A nanobody against ferrous ion uptake protein A

The starting design is a nanobody that rests its three binding loops, CDR1 to CDR3, and part of its framework mainly against the strands of its target, ferrous ion uptake protein A from the Terrabacteria group. All structures and binding effects here are predicted, not measured.

Target sequence: MTLDQTKPGQTFLIRSIDDPAARLAAIRFGIAEGSRASCQTVLPGGPVVVRKGKQEMALGRSLAHRITVELVEG

Starting nanobody: QVQLVESGGGLVQPGGSLRLSCAASGFTFSDYLMIWVRQAPGKGPEWIAYIDSGGRTGRDDSTKGRFTISRDNAKNTLYLQMTSLKPEDTALYYCARLDEYRPGYIYRGPGTQVTVSS

In silico complex, binder last:
Amino acid sequence: MTLDQTKPGQTFLIRSIDDPAARLAAIRFGIAEGSRASCQTVLPGGPVVVRKGKQEMALGRSLAHRITVELVEG
Amino acid sequence: QVQLVESGGGLVQPGGSLRLSCAASGFTFSDYLMIWVRQAPGKGPEWIAYIDSGGRTGRDDSTKGRFTISRDNAKNTLYLQMTSLKPEDTALYYCARLDEYRPGYIYRGPGTQVTVSS
Repeated sequence: MTLDQTKPGQTFLIRSIDDPAARLAAIRFGIAEGSRASCQTVLPGGPVVVRKGKQEMALGRSLAHRITVELVEG
Repeated sequence: QVQLVESGGGLVQPGGSLRLSCAASGFTFSDYLMIWVRQAPGKGPEWIAYIDSGGRTGRDDSTKGRFTISRDNAKNTLYLQMTSLKPEDTALYYCARLDEYRPGYIYRGPGTQVTVSS
């Protein structure tokens, strides 16, 4: 599944970011393959808000759609 | 405990400007994504702009680029600069922070009223 398909409260592992441009953009959020994070909310018509560690970050839907995740138990 | 208190609203003529402030306390302000939300009479709440922990911003297209969100982490304060105000911008404006323990829940302030009228 892709990161934009996650729902509030779900924790996930980043499995792959195959598009090179998306991979570079994700580095700015501290997100790479093997990263663990959670979905905090999805703003209507807006970004996916992700929590990684203590930080909350807004990922646009286009970027989130290019990130493959696997849901995990906390 | 989490507290958010908005200020800077008031009555303004069309074409005018206002700067809203949101004073935050009770949490590590710099860690959180902050959101400005407005609610007009008889309508549901709508988010207007966000700024995340890294300072990345976005805004809803409905404001057509007239509103700018910013934050000052040293002062624990969130701002909304509004320009070219229109009567349809009349609403209660409040800031919000997500509840990290209850997905989908928010903490918000009481809001500050913005009224745009001739």

Numbering runs sequentially along each chain, without an antibody scheme. The binder's Asp31, Leu33 and Ser53 hydrogen-bond through their backbones to target Glu56, while its Leu33, Trp47, Tyr50 and Leu98 cover a largely nonpolar patch formed by target Thr41, Leu43, Pro47, Val49 and Ala58. Each variant is compared with the current lead, initially this design.

Leu98 rests on target Thr41 and Val49, while Tyr105 has no steady contact. What verdict would you give L98V/Y105L? Unfavourable; predicted binding drops sharply. The variant cannot be placed reliably on the target, so no contacts explain the loss.

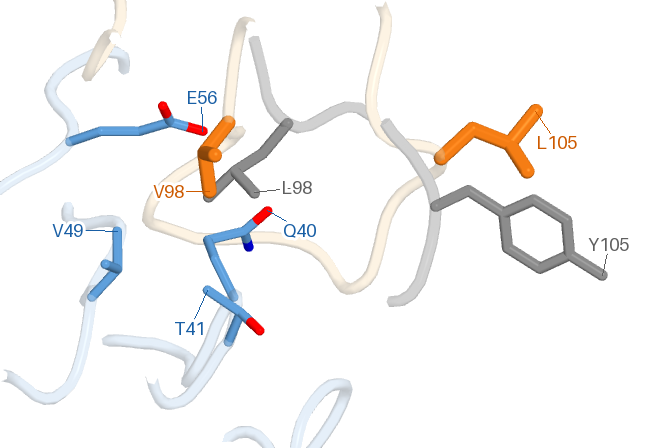
L98V/Y105L laid onto the earlier pose, with old side chains gray, new ones orange, and target Gln40, Thr41, Val49 and Glu56 blue. These views use one predicted model apiece and draw its polar contacts as dashes; the discussion ignores those that don't recur across predictions.

What is the expected outcome of I106Y, which replaces a residue with no lasting target contact? Probably improved binding, and this becomes the current lead. Tyr106 grazes target Thr41 and Leu43, so the larger ring may extend coverage of the nonpolar patch.

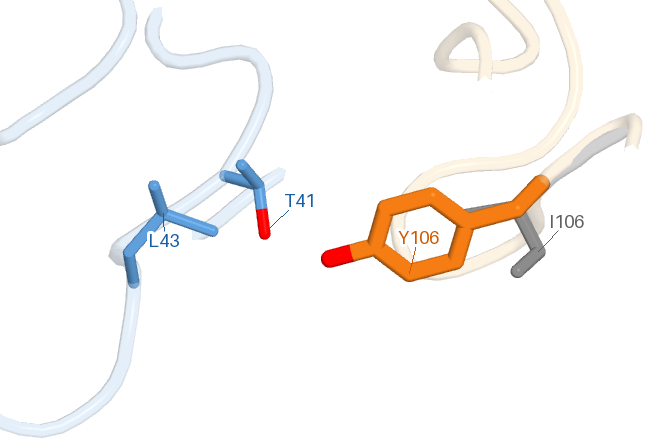
I106Y beside target Thr41 and Leu43.

Ile35 just reaches target Leu43. Is binding impaired by I35K? Yes, severely, in the prediction. Lys35 still brushes Leu43, but the binder's Trp47 and Glu100 lose their packing against target Gly46 and Arg51, respectively. Placing a charge beside a nonpolar surface is probably costly.

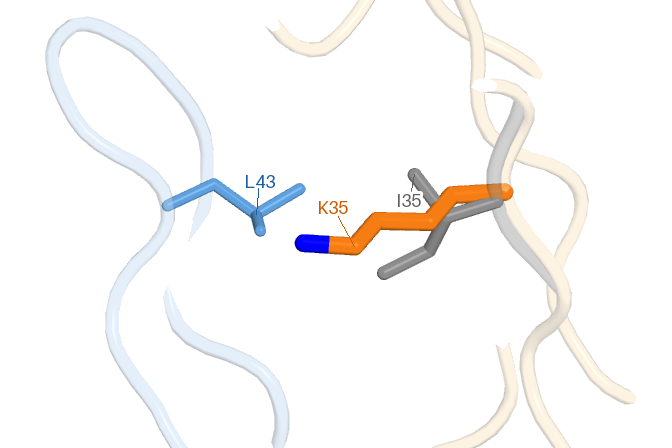
I35K beside target Leu43.

Ser53 hydrogen-bonds to target Gln55 and Glu56, and Pro103 lies against target Pro8 and Gly9. How would you judge S53A/P103G? Neutral; predicted binding is flat, and the lead stays. Ala53 keeps the backbone pairing with Glu56, while Gly103 makes only light contact. The serine hydroxyl seems dispensable here.

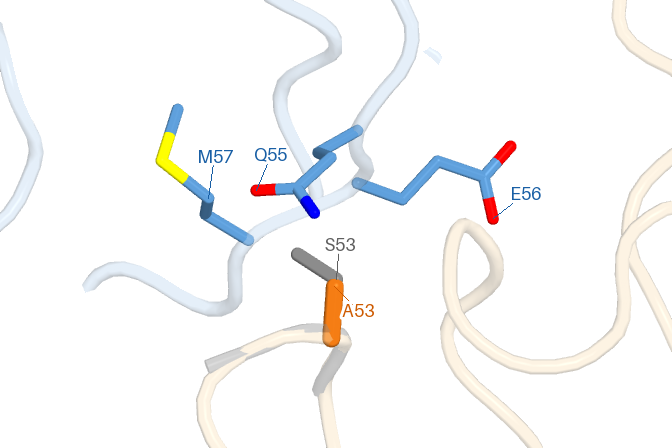
S53A with target Gln55, Glu56 and Met57.

Asp31 touches target Lys54 and, like Ser53, bonds to target Gln55 and Glu56. What would you expect from D31L/S53D? Probably much diminished binding. Both backbone pairings with Glu56 vanish, and CDR2 loses its bonds to target Ala58 and Arg28. New CDR3 contacts with target Gln40 apparently cannot compensate.

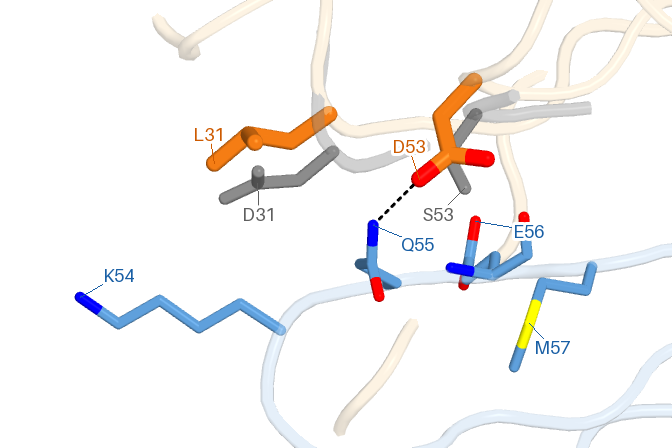
D31L/S53D with target Lys54, Gln55, Glu56 and Met57.

Leu98 sits on target Thr41 and Val49, and Tyr106 skims target Thr41 and Leu43. Does L98P/Y106D impair binding? Yes, it is predicted to. Pro98 retains only Thr41, Asp106 has no steady partner, and binder Glu100 loses its salt bridge to target Arg51. Reduced nonpolar coverage may contribute.

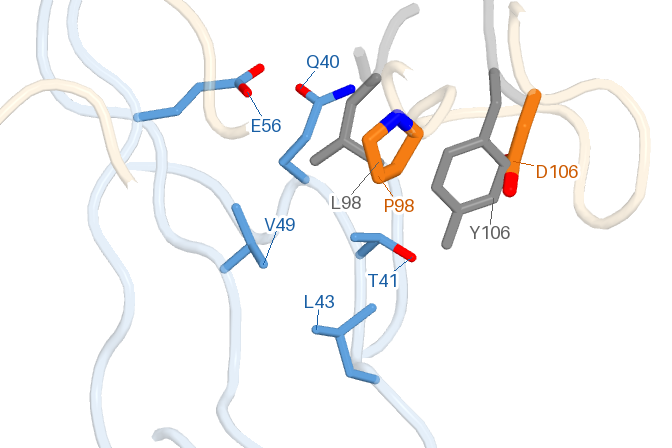
L98P/Y106D with target Thr41, Leu43 and Val49.

Leu33 covers target Val49 and Ala58, while Asp52 touches target Met57 and bonds to the Ala58 backbone. What is your verdict on L33I/D52S? Unfavourable; computed binding falls steeply. No dependable bound arrangement emerges, and either change could be responsible.

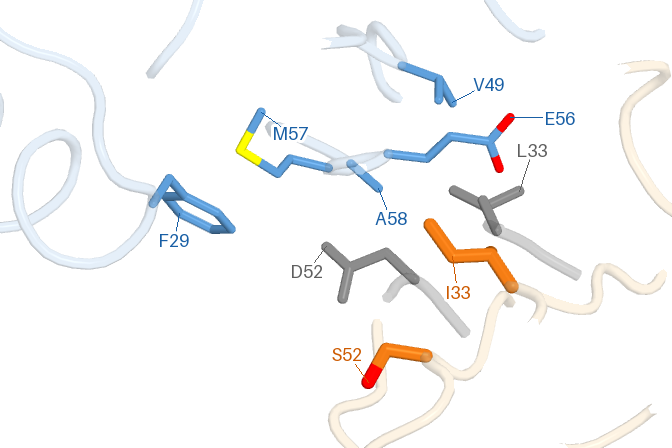
L33I/D52S with target Val49, Met57 and Ala58.

Glu100 forms a salt bridge with target Arg51, and Pro103 meets target Pro8 and Gly9. What is the expected outcome of E100R/P103I? Probably improved binding, and both changes join the current lead. Ile103 keeps the proline's contacts. Arg100 forms a salt bridge with target Glu56 and bonds to the backbone of target Lys54, which may outweigh the repulsion from nearby Arg51, though the two changes are not separated.

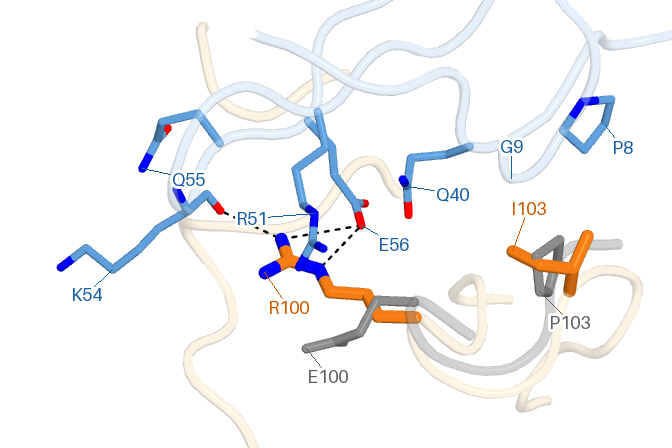
E100R/P103I with target Pro8, Gly9, Arg51, Lys54 and Glu56.

Asp31 contacts target Lys54, Gln55 and Glu56; binder Arg56 bonds to the backbone of target Arg28 and leans on Phe29. Is binding impaired by D31Q/R56M? No, predicted binding is preserved, and the lead is unchanged. The bonds to Gln55 and Arg28 go, but Gln31 keeps its backbone pairing and Met56 still meets Phe29, which may suffice.

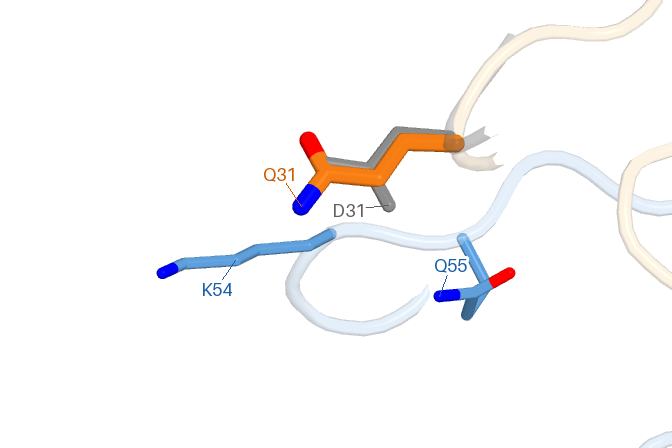
D31Q beside target Lys54 and Gln55.

Asp52 engages target Met57 and Ala58, and Arg100 reaches target Arg51, Lys54 and Glu56. What verdict would you give D52N/R100K? Unfavourable; modelled binding goes far down. The variant finds no trustworthy placement, so the cause is unclear, chemically conservative as both changes are.

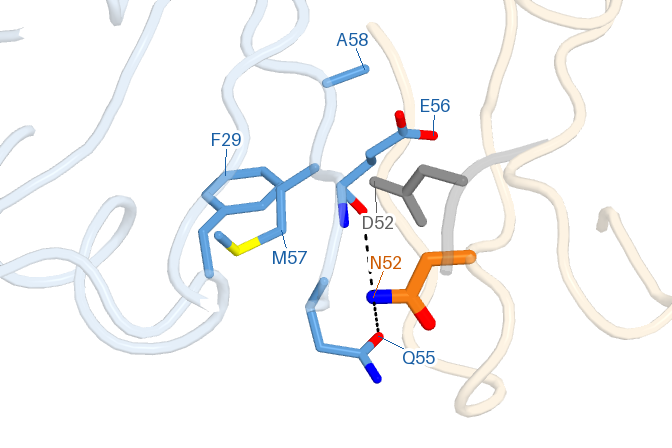
D52N with target Phe29, Met57 and Ala58.

Leu33 lies over target Val49 and Ala58, and Leu98 against target Thr41. What is the expected outcome of L33K/L98V? Probably greatly diminished binding. The bound structure is too uncertain to read contacts from, although a lysine would seem poorly suited to this nonpolar patch.

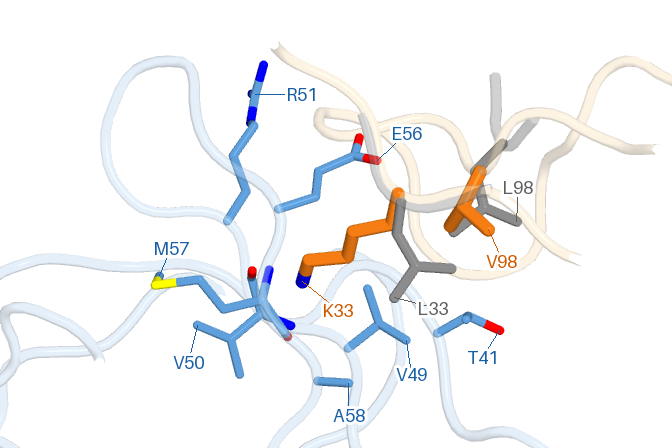
L33K/L98V laid onto the earlier pose, with target Thr41, Val49, Glu56 and Ala58.

Binder Gly54 has no steady contact, and Arg56 meets target Arg28 and Phe29. Does G54R/R56N impair binding? Not at all; predicted binding is enhanced, and the pair is carried forward. Arg54 lies across target Arg28, Phe29, Gly30 and Met57. Both new residues bond to the Arg28 backbone, and Asn56 makes a further bond to that residue. This broader hold on the target's helix plausibly outweighs the loss of the bonds from binder Asp31 and Ser53 to target Gln55.

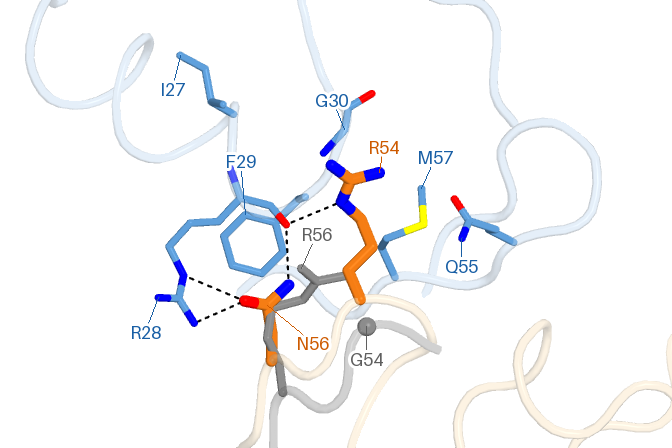
G54R/R56N with target Arg28, Phe29, Gly30 and Met57.

Leu33 touches target Val49 and Ala58, while Arg100 pairs its charge with target Glu56. How would you judge L33F/R100H? Neutral; computed binding is about level, and the lead stays. Phe33 keeps the leucine's contacts and also presses on target Leu43 and Glu56. His100 hydrogen-bonds to target Arg51 and Glu56, so the new contacts together may offset the lost salt bridge.

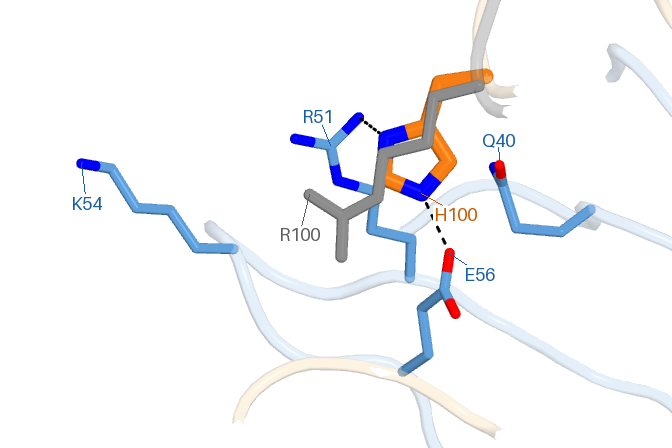
R100H with target Gln40, Arg51, Lys54 and Glu56.

Arg100 lies against target Arg51 and bonds to target Lys54 and Glu56. What would you expect from R100L? Probably diminished binding. Leu100 still rests on Arg51 but makes neither bond, suggesting that these polar links are worth more than relief from the charge repulsion.

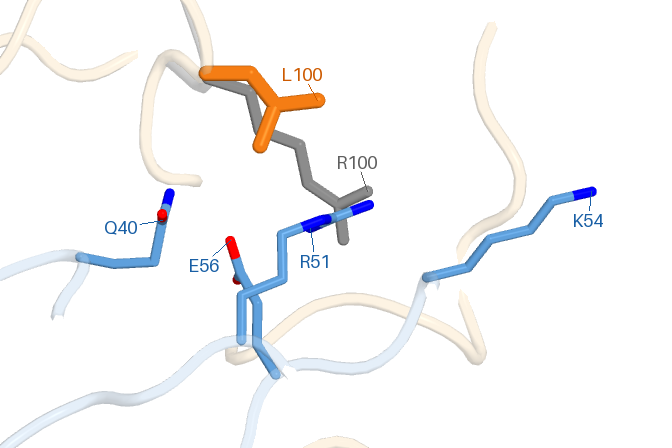
R100L with target Gln40, Arg51, Lys54 and Glu56.

Asp31 meets target Lys54 and the Glu56 backbone, and Tyr50 covers target Leu43, Pro47 and Ala58. Is binding impaired by D31E/Y50M? Yes, heavily, as modelled. Met50 keeps the tyrosine's partners, but Glu31 loses the backbone pairing and binder Tyr32 slips off target Glu56. A displaced CDR1 may be the cause, though losing the aromatic ring could also matter.

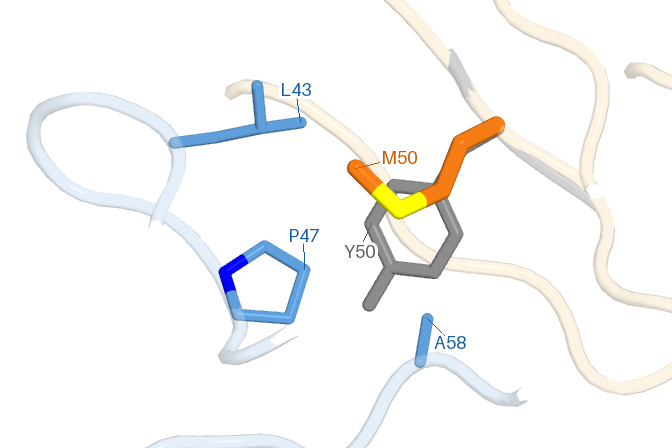
Y50M with target Leu43, Pro47 and Ala58.

Asn56 bonds to target Arg28 and touches Phe29, while Arg100 bonds to target Lys54 and Glu56. What verdict would you give N56R/R100T? Unfavourable; predicted binding falls a long way. Arg56 keeps only Phe29, and Thr100 scarcely reaches target Gln40, Arg51 and Glu56. Losing polar links at two separate sites probably adds up.

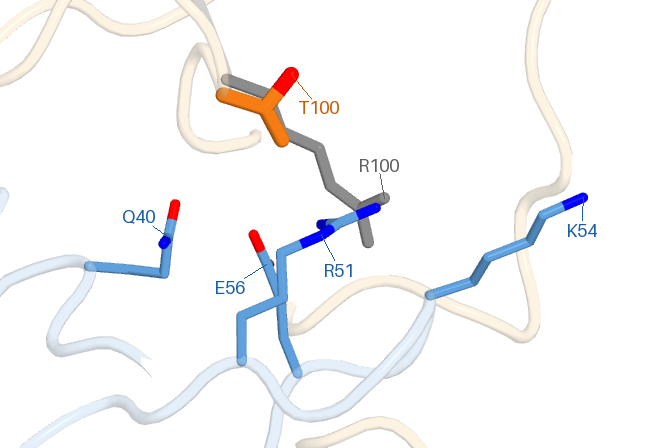
R100T with target Gln40, Arg51, Lys54 and Glu56.

Ser53 leans on target Gln55 and bonds to the Glu56 backbone. What is the expected outcome of S53G? Probably much weaker binding. Gly53 only grazes those residues, and binder Asp52 loses its bond to target Ala58. Since alanine is tolerated here, glycine's flexibility or lack of a side chain is a likelier cause than the missing hydroxyl.

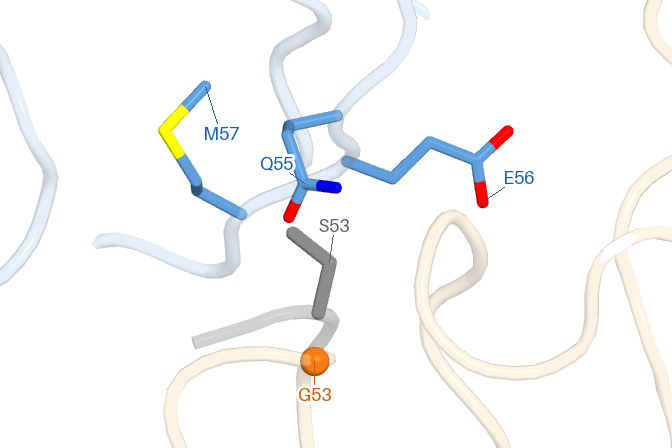
S53G with target Gln55, Glu56 and Met57.

Leu33 covers target Val49 and Ala58 and bonds through its backbone to target Glu56. Does L33K alone impair binding? Yes, the predicted loss is severe. No reliable complex emerges to show why, but burying a charge against nonpolar side chains is a plausible reason.

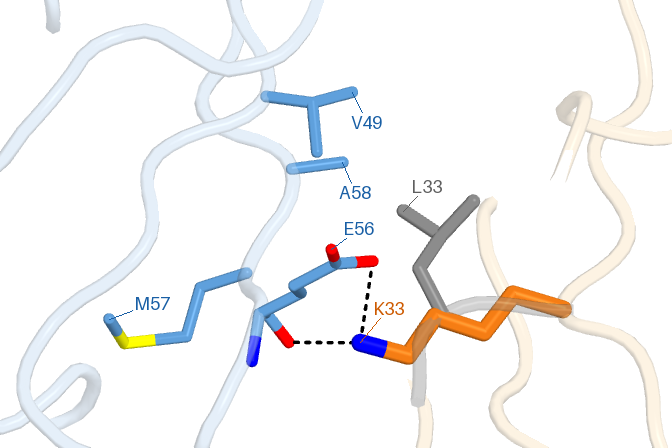
L33K with target Val49, Glu56, Met57 and Ala58.

Tyr50 spans target Leu43, Pro47 and Ala58, and Asn56 engages target Arg28 and Phe29. What is your verdict on Y50N/N56D? Unfavourable; computed binding drops steeply. Asp56 gains a salt bridge with target Arg28, but Asn50 only skims Pro47 and Ala58, and binder Asp31 and Tyr32 lose their hold on target Glu56. The new charge pair apparently cannot repay those losses.

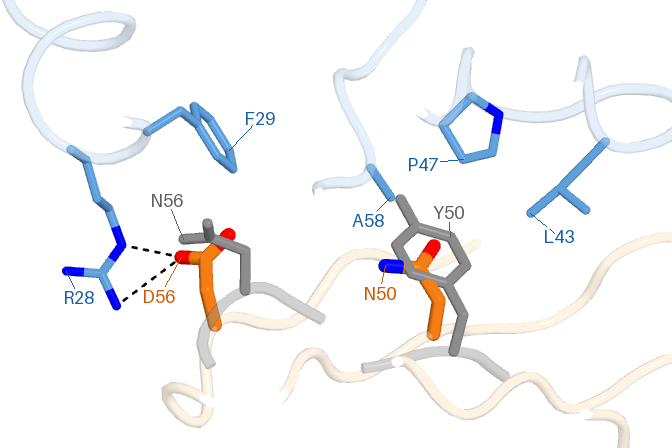
Y50N/N56D with target Arg28, Phe29, Leu43, Pro47 and Ala58.

The best design overall carries G54R/R56N/E100R/P103I/I106Y. It is predicted to bind far better than the start, and its interface is modelled with confidence.

Final nanobody: QVQLVESGGGLVQPGGSLRLSCAASGFTFSDYLMIWVRQAPGKGPEWIAYIDSRGNTGRDDSTKGRFTISRDNAKNTLYLQMTSLKPEDTALYYCARLDRYRIGYYYRGPGTQVTVSS

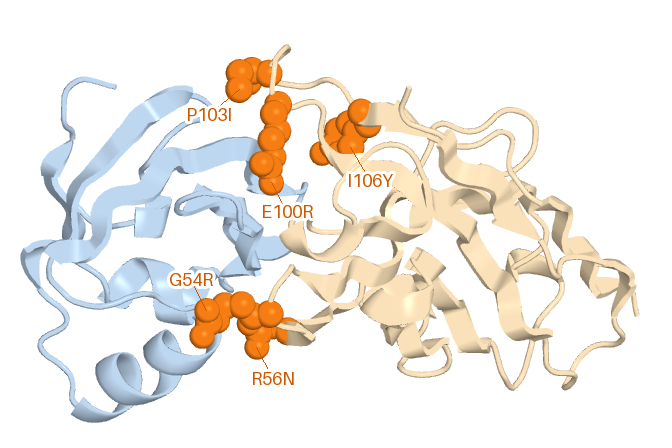
The final complex, with the target pale blue, the binder pale orange and the side chains that differ from the start as orange spheres.

The predictions favour a binder that holds target Glu56 through the backbones of positions 31, 33 and 53. Aspartate or glutamine suits position 31, and a small side chain, serine or alanine, suits 53. Over the nonpolar patch they favour the binder's Leu33 or Phe33, Ile35, Trp47, Tyr50, Leu98 and Tyr106. Around that patch, they favour Arg54 with Asn56 against the target's helix, and a side chain at 100 that can bond to target Glu56, such as arginine or histidine.

The clearest things to avoid are lysine at binder positions 33 or 35, glycine at 53 and, less severely, leucine at 100. Every variant replacing Tyr50, Asp52 or Leu98 also loses predicted binding, so these are best kept, although each of those variants carries a second change.